# Side-Chain Requirements of a Minibinder Against a Paracoccaceae Acylphosphatase

The target is an acylphosphatase from Paracoccaceae, a small enzyme that hydrolyzes acyl phosphates. Its binding site spans one face of a helix, neighboring strands and adjoining loops. The binder is a 64-residue miniprotein with a small sheet of its own.

Target sequence: MTDRIAIRVRVSGRVQGVGFRAWTVAQAAALGLSGSVRNEADGAVLALLTGPEDRVARMLDALQEGPAPARVATVETTPGDWPAETGFRILR

Starting binder: HKYIAFKMIKRKNFVLIVLRARDGRPYGLSFPRKKSEDDLRAYLRANGVGEKLVEEILKEWRKR

Predicted starting complex, target first:
Amino acid sequence: MTDRIAIRVRVSGRVQGVGFRAWTVAQAAALGLSGSVRNEADGAVLALLTGPEDRVARMLDALQEGPAPARVATVETTPGDWPAETGFRILR
Amino acid sequence: HKYIAFKMIKRKNFVLIVLRARDGRPYGLSFPRKKSEDDLRAYLRANGVGEKLVEEILKEWRKR
Repeated sequence: MTDRIAIRVRVSGRVQGVGFRAWTVAQAAALGLSGSVRNEADGAVLALLTGPEDRVARMLDALQEGPAPARVATVETTPGDWPAETGFRILR
Repeated sequence: HKYIAFKMIKRKNFVLIVLRARDGRPYGLSFPRKKSEDDLRAYLRANGVGEKLVEEILKEWRKR
């Protein structure tokens, strides 16, 4: 049995202006994850992921690379807040 | 302490550490496998993991 977990993910590198947020939504939806993704003012991308731990692990694997135009330097995490709603969306 | 239990899921390039809070909710934390045990200790402390659980996590980290 797989528990649902919440994780906050900060992705740094050349990750804005390269379709990262749209790619993140597509990947998360395909994995059945809830949460959100947004650009940060300092150039990073911030994602909140919730869902089964095995699906979150697969999403984290994918985030190591990102979409083809991206150049991911780091993937840093902290325990995430549990969102009130389901689905995965871009926040601005 | 905020977290009372953990599980570790080892992936090719990182470990996913699932931390169970006192209220029963699990949270995720990942850490690159290439980094040191001292780095992991500091990272866990920075994320509010109590010293007893830190040492238990480090014991699991040392396993192949």

All structures and outcomes here are computed rather than measured, with each effect obtained by comparing predicted interfaces. Every candidate is made from the running best and judged against it, and all replacements are in the binder.

## 1. Position 25

The first candidate changes R to K at position 25, where the arginine of the binder's third strand lies against target W82. The replacement is predicted to be harmless, and the starting design remains the running best. Lysine keeps the contact, probably because either long side chain can rest against an indole ring.

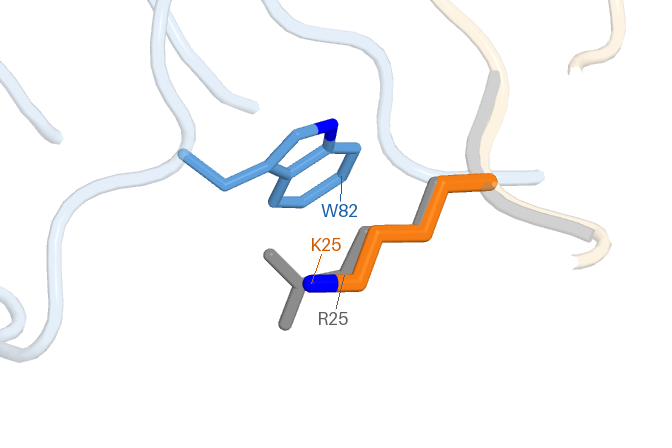
R to K at position 25 beside target W82, with the old side chain in gray, the new one in orange and target residues in blue. Only one of the repeated predictions is pictured each time, with dashes for its possible hydrogen bonds; some don't hold up in repeat predictions, and the text doesn't count them.

## 2. Positions 13 and 43

This candidate combines N to D at position 13 with Y to F at position 43. N13, in a loop, has no consistent target contact, while helical Y43 hydrogen-bonds to target T77, including its backbone.

The pair is computed to be favorable and becomes the running best. D13 grazes target Q64, and F43, lacking the hydroxyl, only brushes target T77. These contacts do not explain the gain, which cannot be assigned to either replacement.

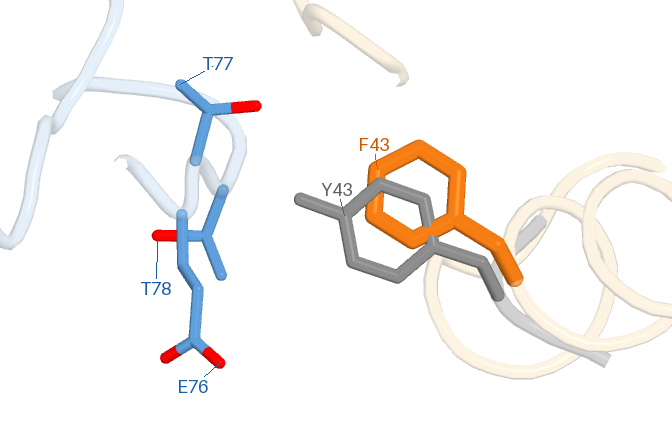
Y to F at position 43, with target E76, T77 and T78.

## 3. Positions 11 and 16

Here the replacements are R to Q at position 11 and L to F at position 16. Loop residue R11 touches target A57 and forms a salt bridge with target D61; L16, on the second strand, meets target I5 and A57.

The candidate scores far below the running best, and no reliable binding arrangement is predicted. Glutamine cannot supply the salt bridge, and phenylalanine may crowd the space leucine fills. Either could be responsible.

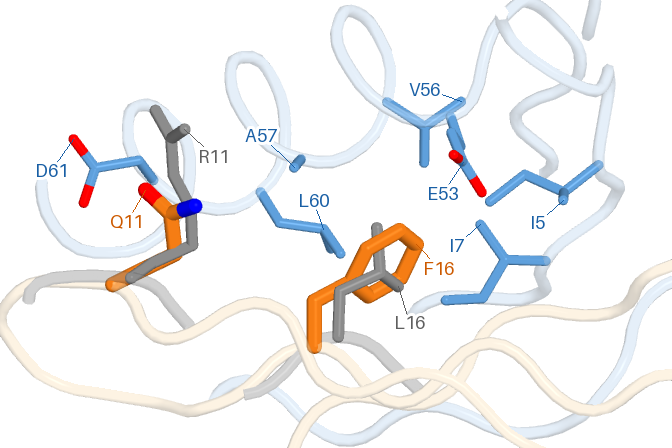
R to Q at position 11 and L to F at position 16, with target I5, I7, E53, V56, A57, L60 and D61.

## 4. Positions 18 and 30

The replacements are V to A at position 18 and S to A at position 30. V18 sits against target I5 and E53, while S30 hydrogen-bonds to target T77 through both backbone and side chain.

Together they are predicted to be helpful, and both are carried forward. A18 retains only the contact with target E53, A30 keeps the backbone bond, and binder P26 gains contact with target R4. Smaller side chains may let the sheet settle better, although their separate contributions are unknown.

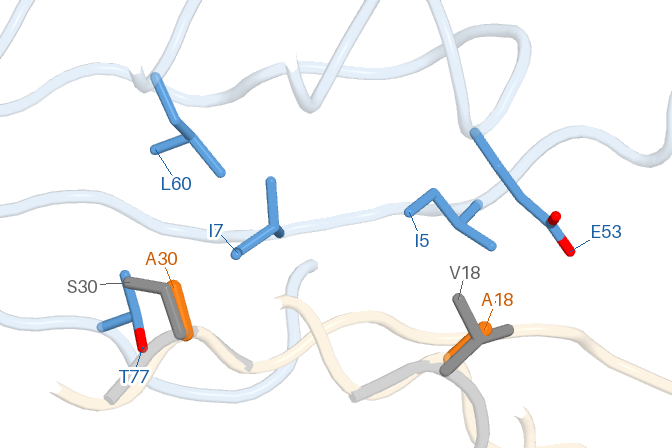
V to A at position 18 and S to A at position 30, with target I5, I7, E53, L60 and T77.

## 5. Positions 29 and 30

This candidate changes L to F at position 29 and A to R at position 30. L29 rests on target T78 and P79, next to the backbone bond between A30 and target T77.

The combination is computed to be strongly unfavorable, and the binder cannot be placed with confidence. Enlarging adjacent side chains may obstruct the close approach that backbone bonding requires.

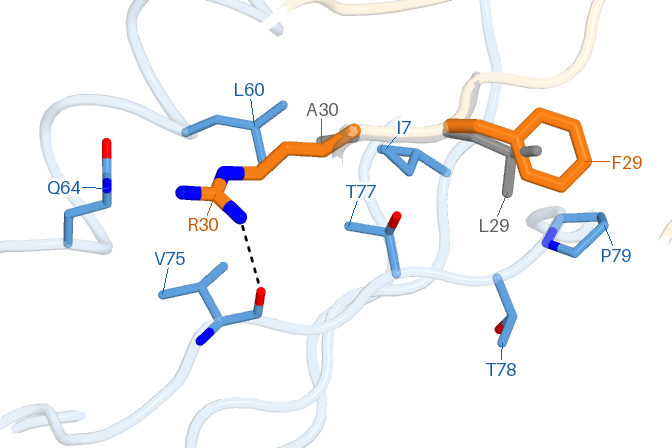
L to F at position 29 and A to R at position 30, with target I7, L60, Q64, V75, T77, T78 and P79.

## 6. Positions 14 and 29

F to S at position 14 accompanies L to Q at position 29. F14 covers L60 and D61 on the target helix, and L29 contacts target T78 and P79.

The candidate scores far below the running best and yields no dependable model of the complex. Both replacements exchange a hydrophobic side chain for a polar one, so lost nonpolar packing at either site is a plausible cause.

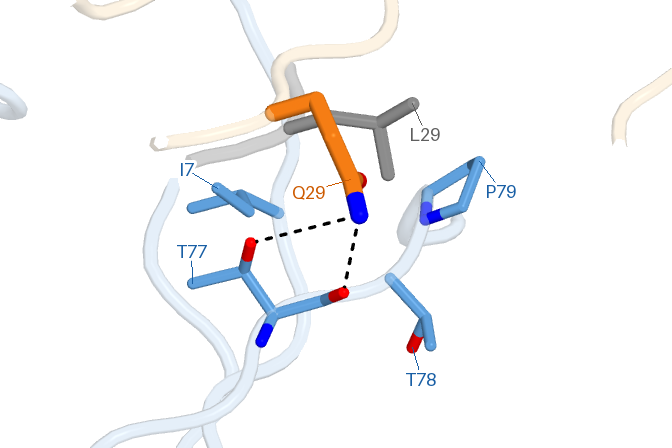
L to Q at position 29, with target I7, T77, T78 and P79.

## 7. Position 17

The replacement is I to L at position 17, a second-strand residue without regular target contact. It is computed to be neutral and is not retained. Leucine likewise stays clear of the target, as might be expected of so similar a residue. Binder N47 loses its contact with target P79 at no evident cost.

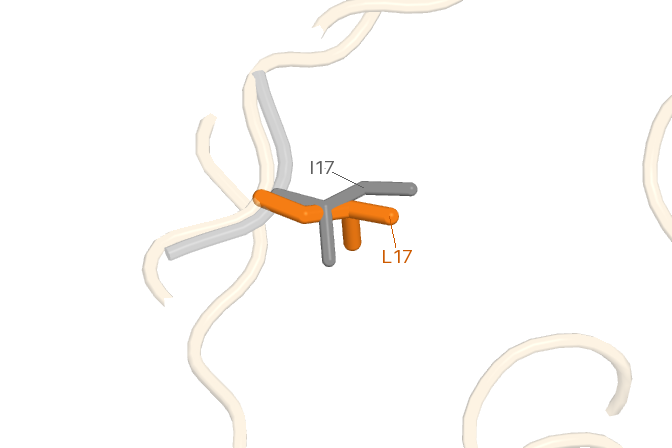
I to L at position 17, with no target residue near enough to be drawn.

## 8. Positions 13 and 27

D to N at position 13 restores the starting residue, alongside Y to H at position 27. D13 only grazes target Q64, whereas Y27 spreads across target P79, G80 and W82.

The pair is predicted to be very harmful. N13 has no lasting contact. H27 touches target P79 and hydrogen-bonds to the backbone of target G80, but loses target W82. A backbone bond that the running best makes between binder P26 and target A6 also disappears. The smaller ring may support the strand less well, though the reversal at position 13 could contribute.

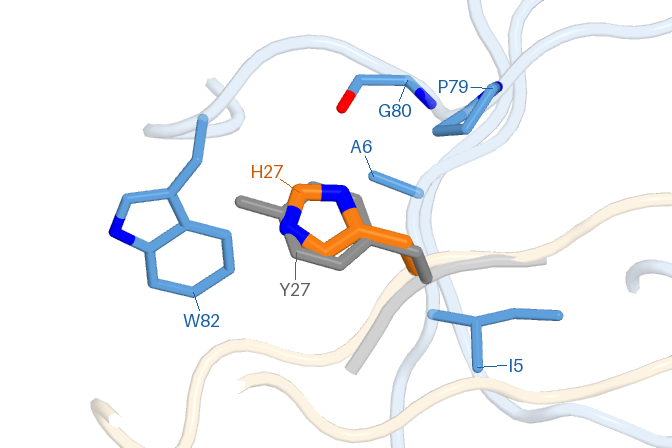
Y to H at position 27, with target I5, A6, P79, G80 and W82.

## 9. Positions 27 and 43

This candidate pairs Y to W at position 27 with F to Y at position 43. Y27 contacts target P79, G80 and W82, and F43 lightly touches target T77.

It scores far below the running best. W27 keeps only target P79, and the backbone bond from binder P26 to target A6 is again lost. Y43 skims target T77, T78 and P79 without recovering its original hydrogen bonds. The bulkier indole may disturb the strand, but its effect is not isolated.

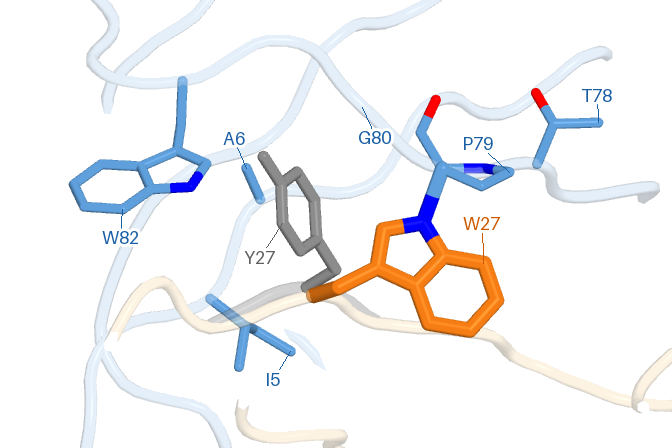
Y to W at position 27, with target I5, A6, T78, P79, G80 and W82.

## 10. Positions 14 and 29

The replacements are F to E at position 14 and L to E at position 29. The phenylalanine lies over target L60 and D61, the leucine over target T78 and P79.

The result is computed to be strongly unfavorable, with no trustworthy placement of the binder. As in candidate 6, hydrophobic packing is probably lost. Burying carboxylates is also costly, and E14 could be repelled by target D61.

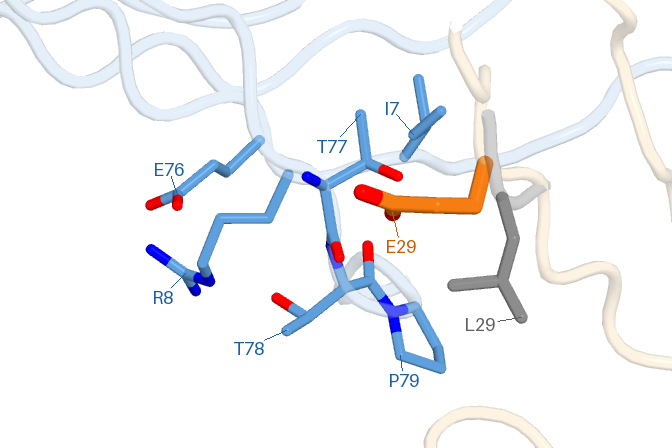
L to E at position 29, laid onto the earlier design's pose, with target I7, R8, E76, T77, T78 and P79.

## 11. Position 26

This candidate changes P to G at position 26. The proline touches target R4, I5 and W82, and its backbone hydrogen-bonds to target A6 and W82.

The replacement scores above the running best and is carried forward. G26 gives up the side-chain packing but preserves the backbone bonds, while binder L16 gains contact with target V56. Removing the rigid ring probably lets the strand fit the target more comfortably.

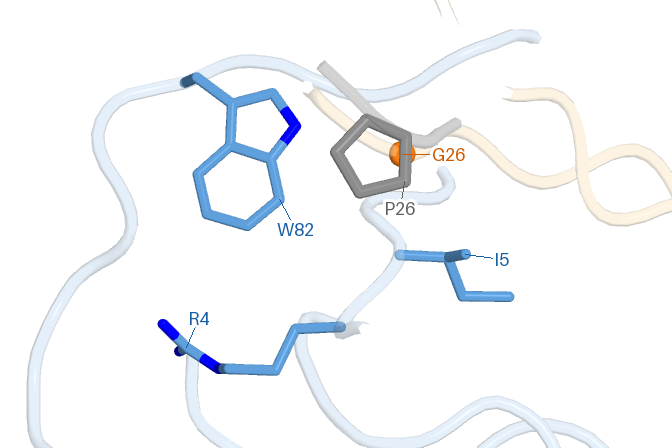
P to G at position 26, with target R4, I5 and W82.

## 12. Position 9

The replacement is I to M at position 9, where the first strand meets target E53. It is predicted to make little difference, so the running best stands. Methionine reaches target D54 as well as E53, while binder L16 loses target V56. Extra nonpolar contact with an acidic surface may simply be worth little.

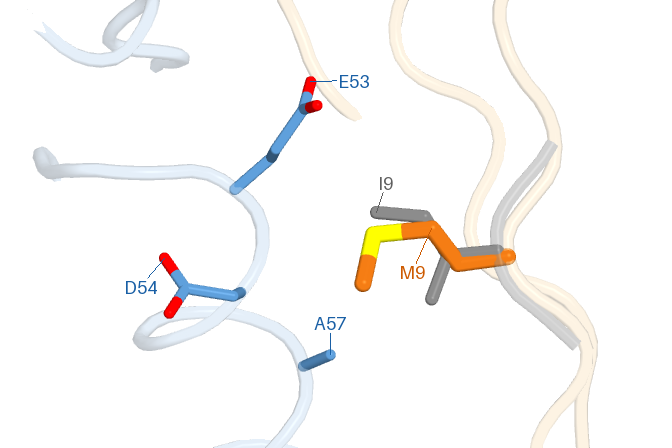
I to M at position 9, with target E53, D54 and A57.

## 13. Position 25

R to Y at position 25 alters the residue beside target W82. The candidate scores level with the running best and is not kept. Tyrosine maintains the contact, as lysine does, suggesting that a sizable side chain suffices here without a positive charge.

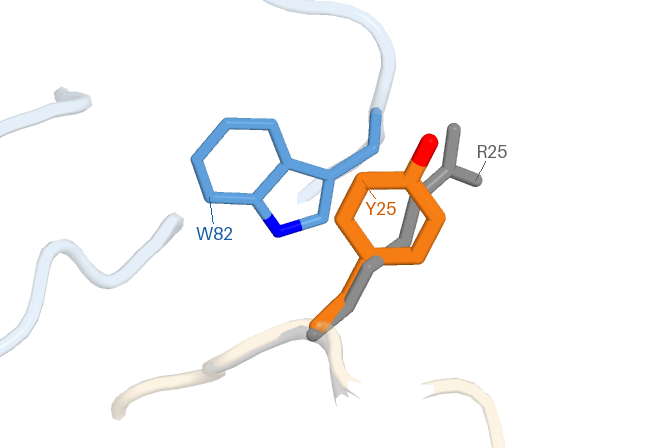
R to Y at position 25, with target W82.

## 14. Position 30

Here A to Y at position 30 replaces a residue that meets the target through a backbone bond to T77.

The change is computed to be unfavorable. Y30 keeps that bond, lies against target Q64, V75 and T77, and hydrogen-bonds to target Q64. Binder F14, however, loses the contact it makes with target Q64 in the running best. The ring may compete with F14 for space, so that additional contacts give a poorer overall fit.

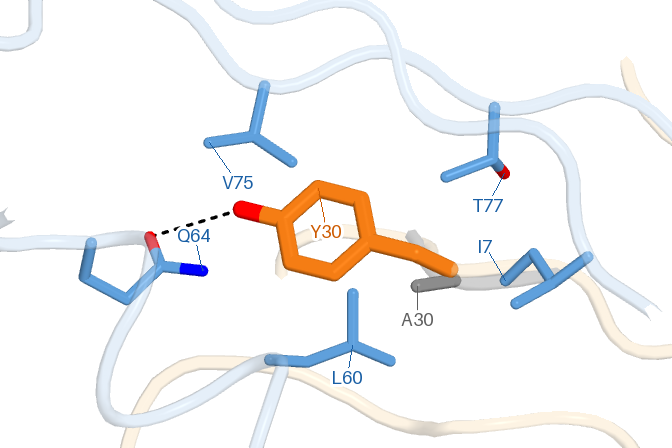
A to Y at position 30, with target I7, L60, Q64, V75 and T77.

## 15. Position 7

The replacement is K to E at position 7, whose lysine touches target E53 and forms a salt bridge with it. The reversal is predicted to be harmless, and the running best is unchanged. E7 now places a negative charge near target E53. The contacts do not explain this tolerance, although water may screen the charges.

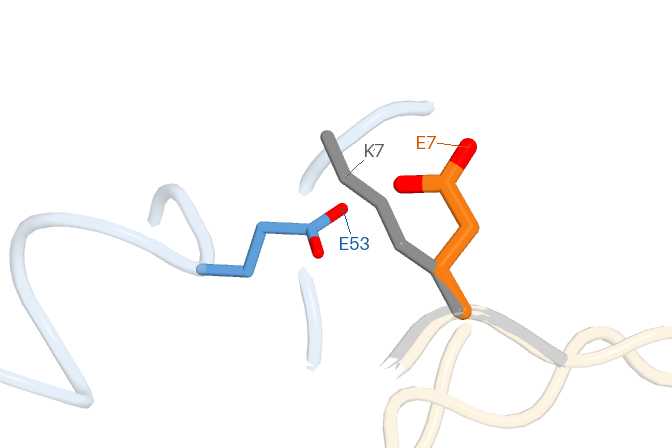
K to E at position 7, with target E53.

## 16. Positions 27 and 29

This candidate combines Y to W at position 27 with L to F at position 29. Y27 covers target P79, G80 and W82, and L29 covers target T78 and P79.

It scores far below the running best. W27 retains the tyrosine's partners and hydrogen-bonds to the backbone of target G80. F29 shifts to target T77 and T78, away from P79, and binder F14 loses target Q64. The larger rings may together displace the sheet, but their effects cannot be separated.

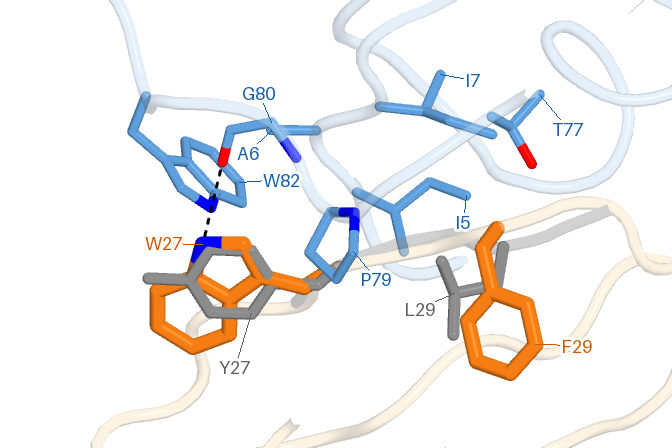
Y to W at position 27 and L to F at position 29, with target I5, A6, I7, T77, P79, G80 and W82.

## 17. Positions 9 and 28

I to M at position 9 is joined by G to Q at position 28. I9 touches target E53, and G28 forms a backbone-to-backbone hydrogen bond with target A6.

The pair is predicted to be very harmful, leaving the binder's position uncertain. Because M9 alone is neutral in candidate 12, Q28 is the likely cause. There is probably no room for its side chain where the backbones meet.

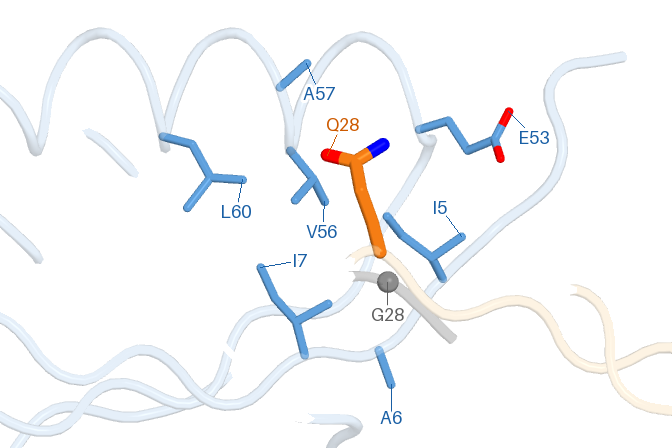
G to Q at position 28, with target I5, A6, I7, E53, V56, A57 and L60.

## The resulting design and what the target favors

The best design is candidate 11, which scores far above the start and has a confidently predicted interface. It carries N to D at position 13, V to A at position 18, P to G at position 26, S to A at position 30 and Y to F at position 43.

Final binder: HKYIAFKMIKRKDFVLIALRARDGRGYGLAFPRKKSEDDLRAFLRANGVGEKLVEEILKEWRKR

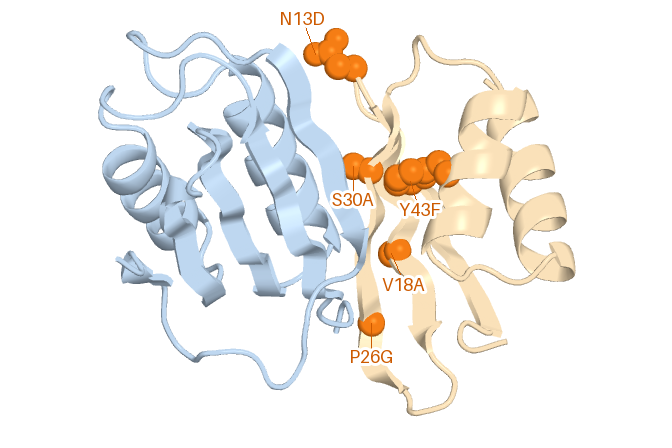
The final complex, with the target in pale blue, the binder in pale orange and side chains that differ from the start as orange spheres.

The predictions favor a binder strand that approaches the target closely, bonding through its backbone to target A6 from positions 26 and 28, to target W82 from position 26, and to target T77 from position 30. Glycine suits positions 26 and 28, and alanine suits position 30. Between them, the best-scoring arrangement has Y27 against target P79, G80 and W82, and L29 against target T78 and P79.

On the other side of the site, the models favor hydrophobic F14 over target L60, D61 and Q64, L16 against target I5, E53, V56 and A57, and positively charged R11 beside target D61. Support for these residues, and for Y27 and L29, comes only from paired replacements, as does that for D13, A18 and F43. Binder R20 also forms a salt bridge with target D3, whose value is untested.

Binder positions 7, 9, 17 and 25 tolerate the alternatives tried. The predictions argue against bulk at positions 28 and 30 and, less directly, against polar residues at 14 and 29 or differently sized rings at 27. Overall, they favor close backbone contact flanked by well-fitted hydrophobic side chains over simply adding contacts.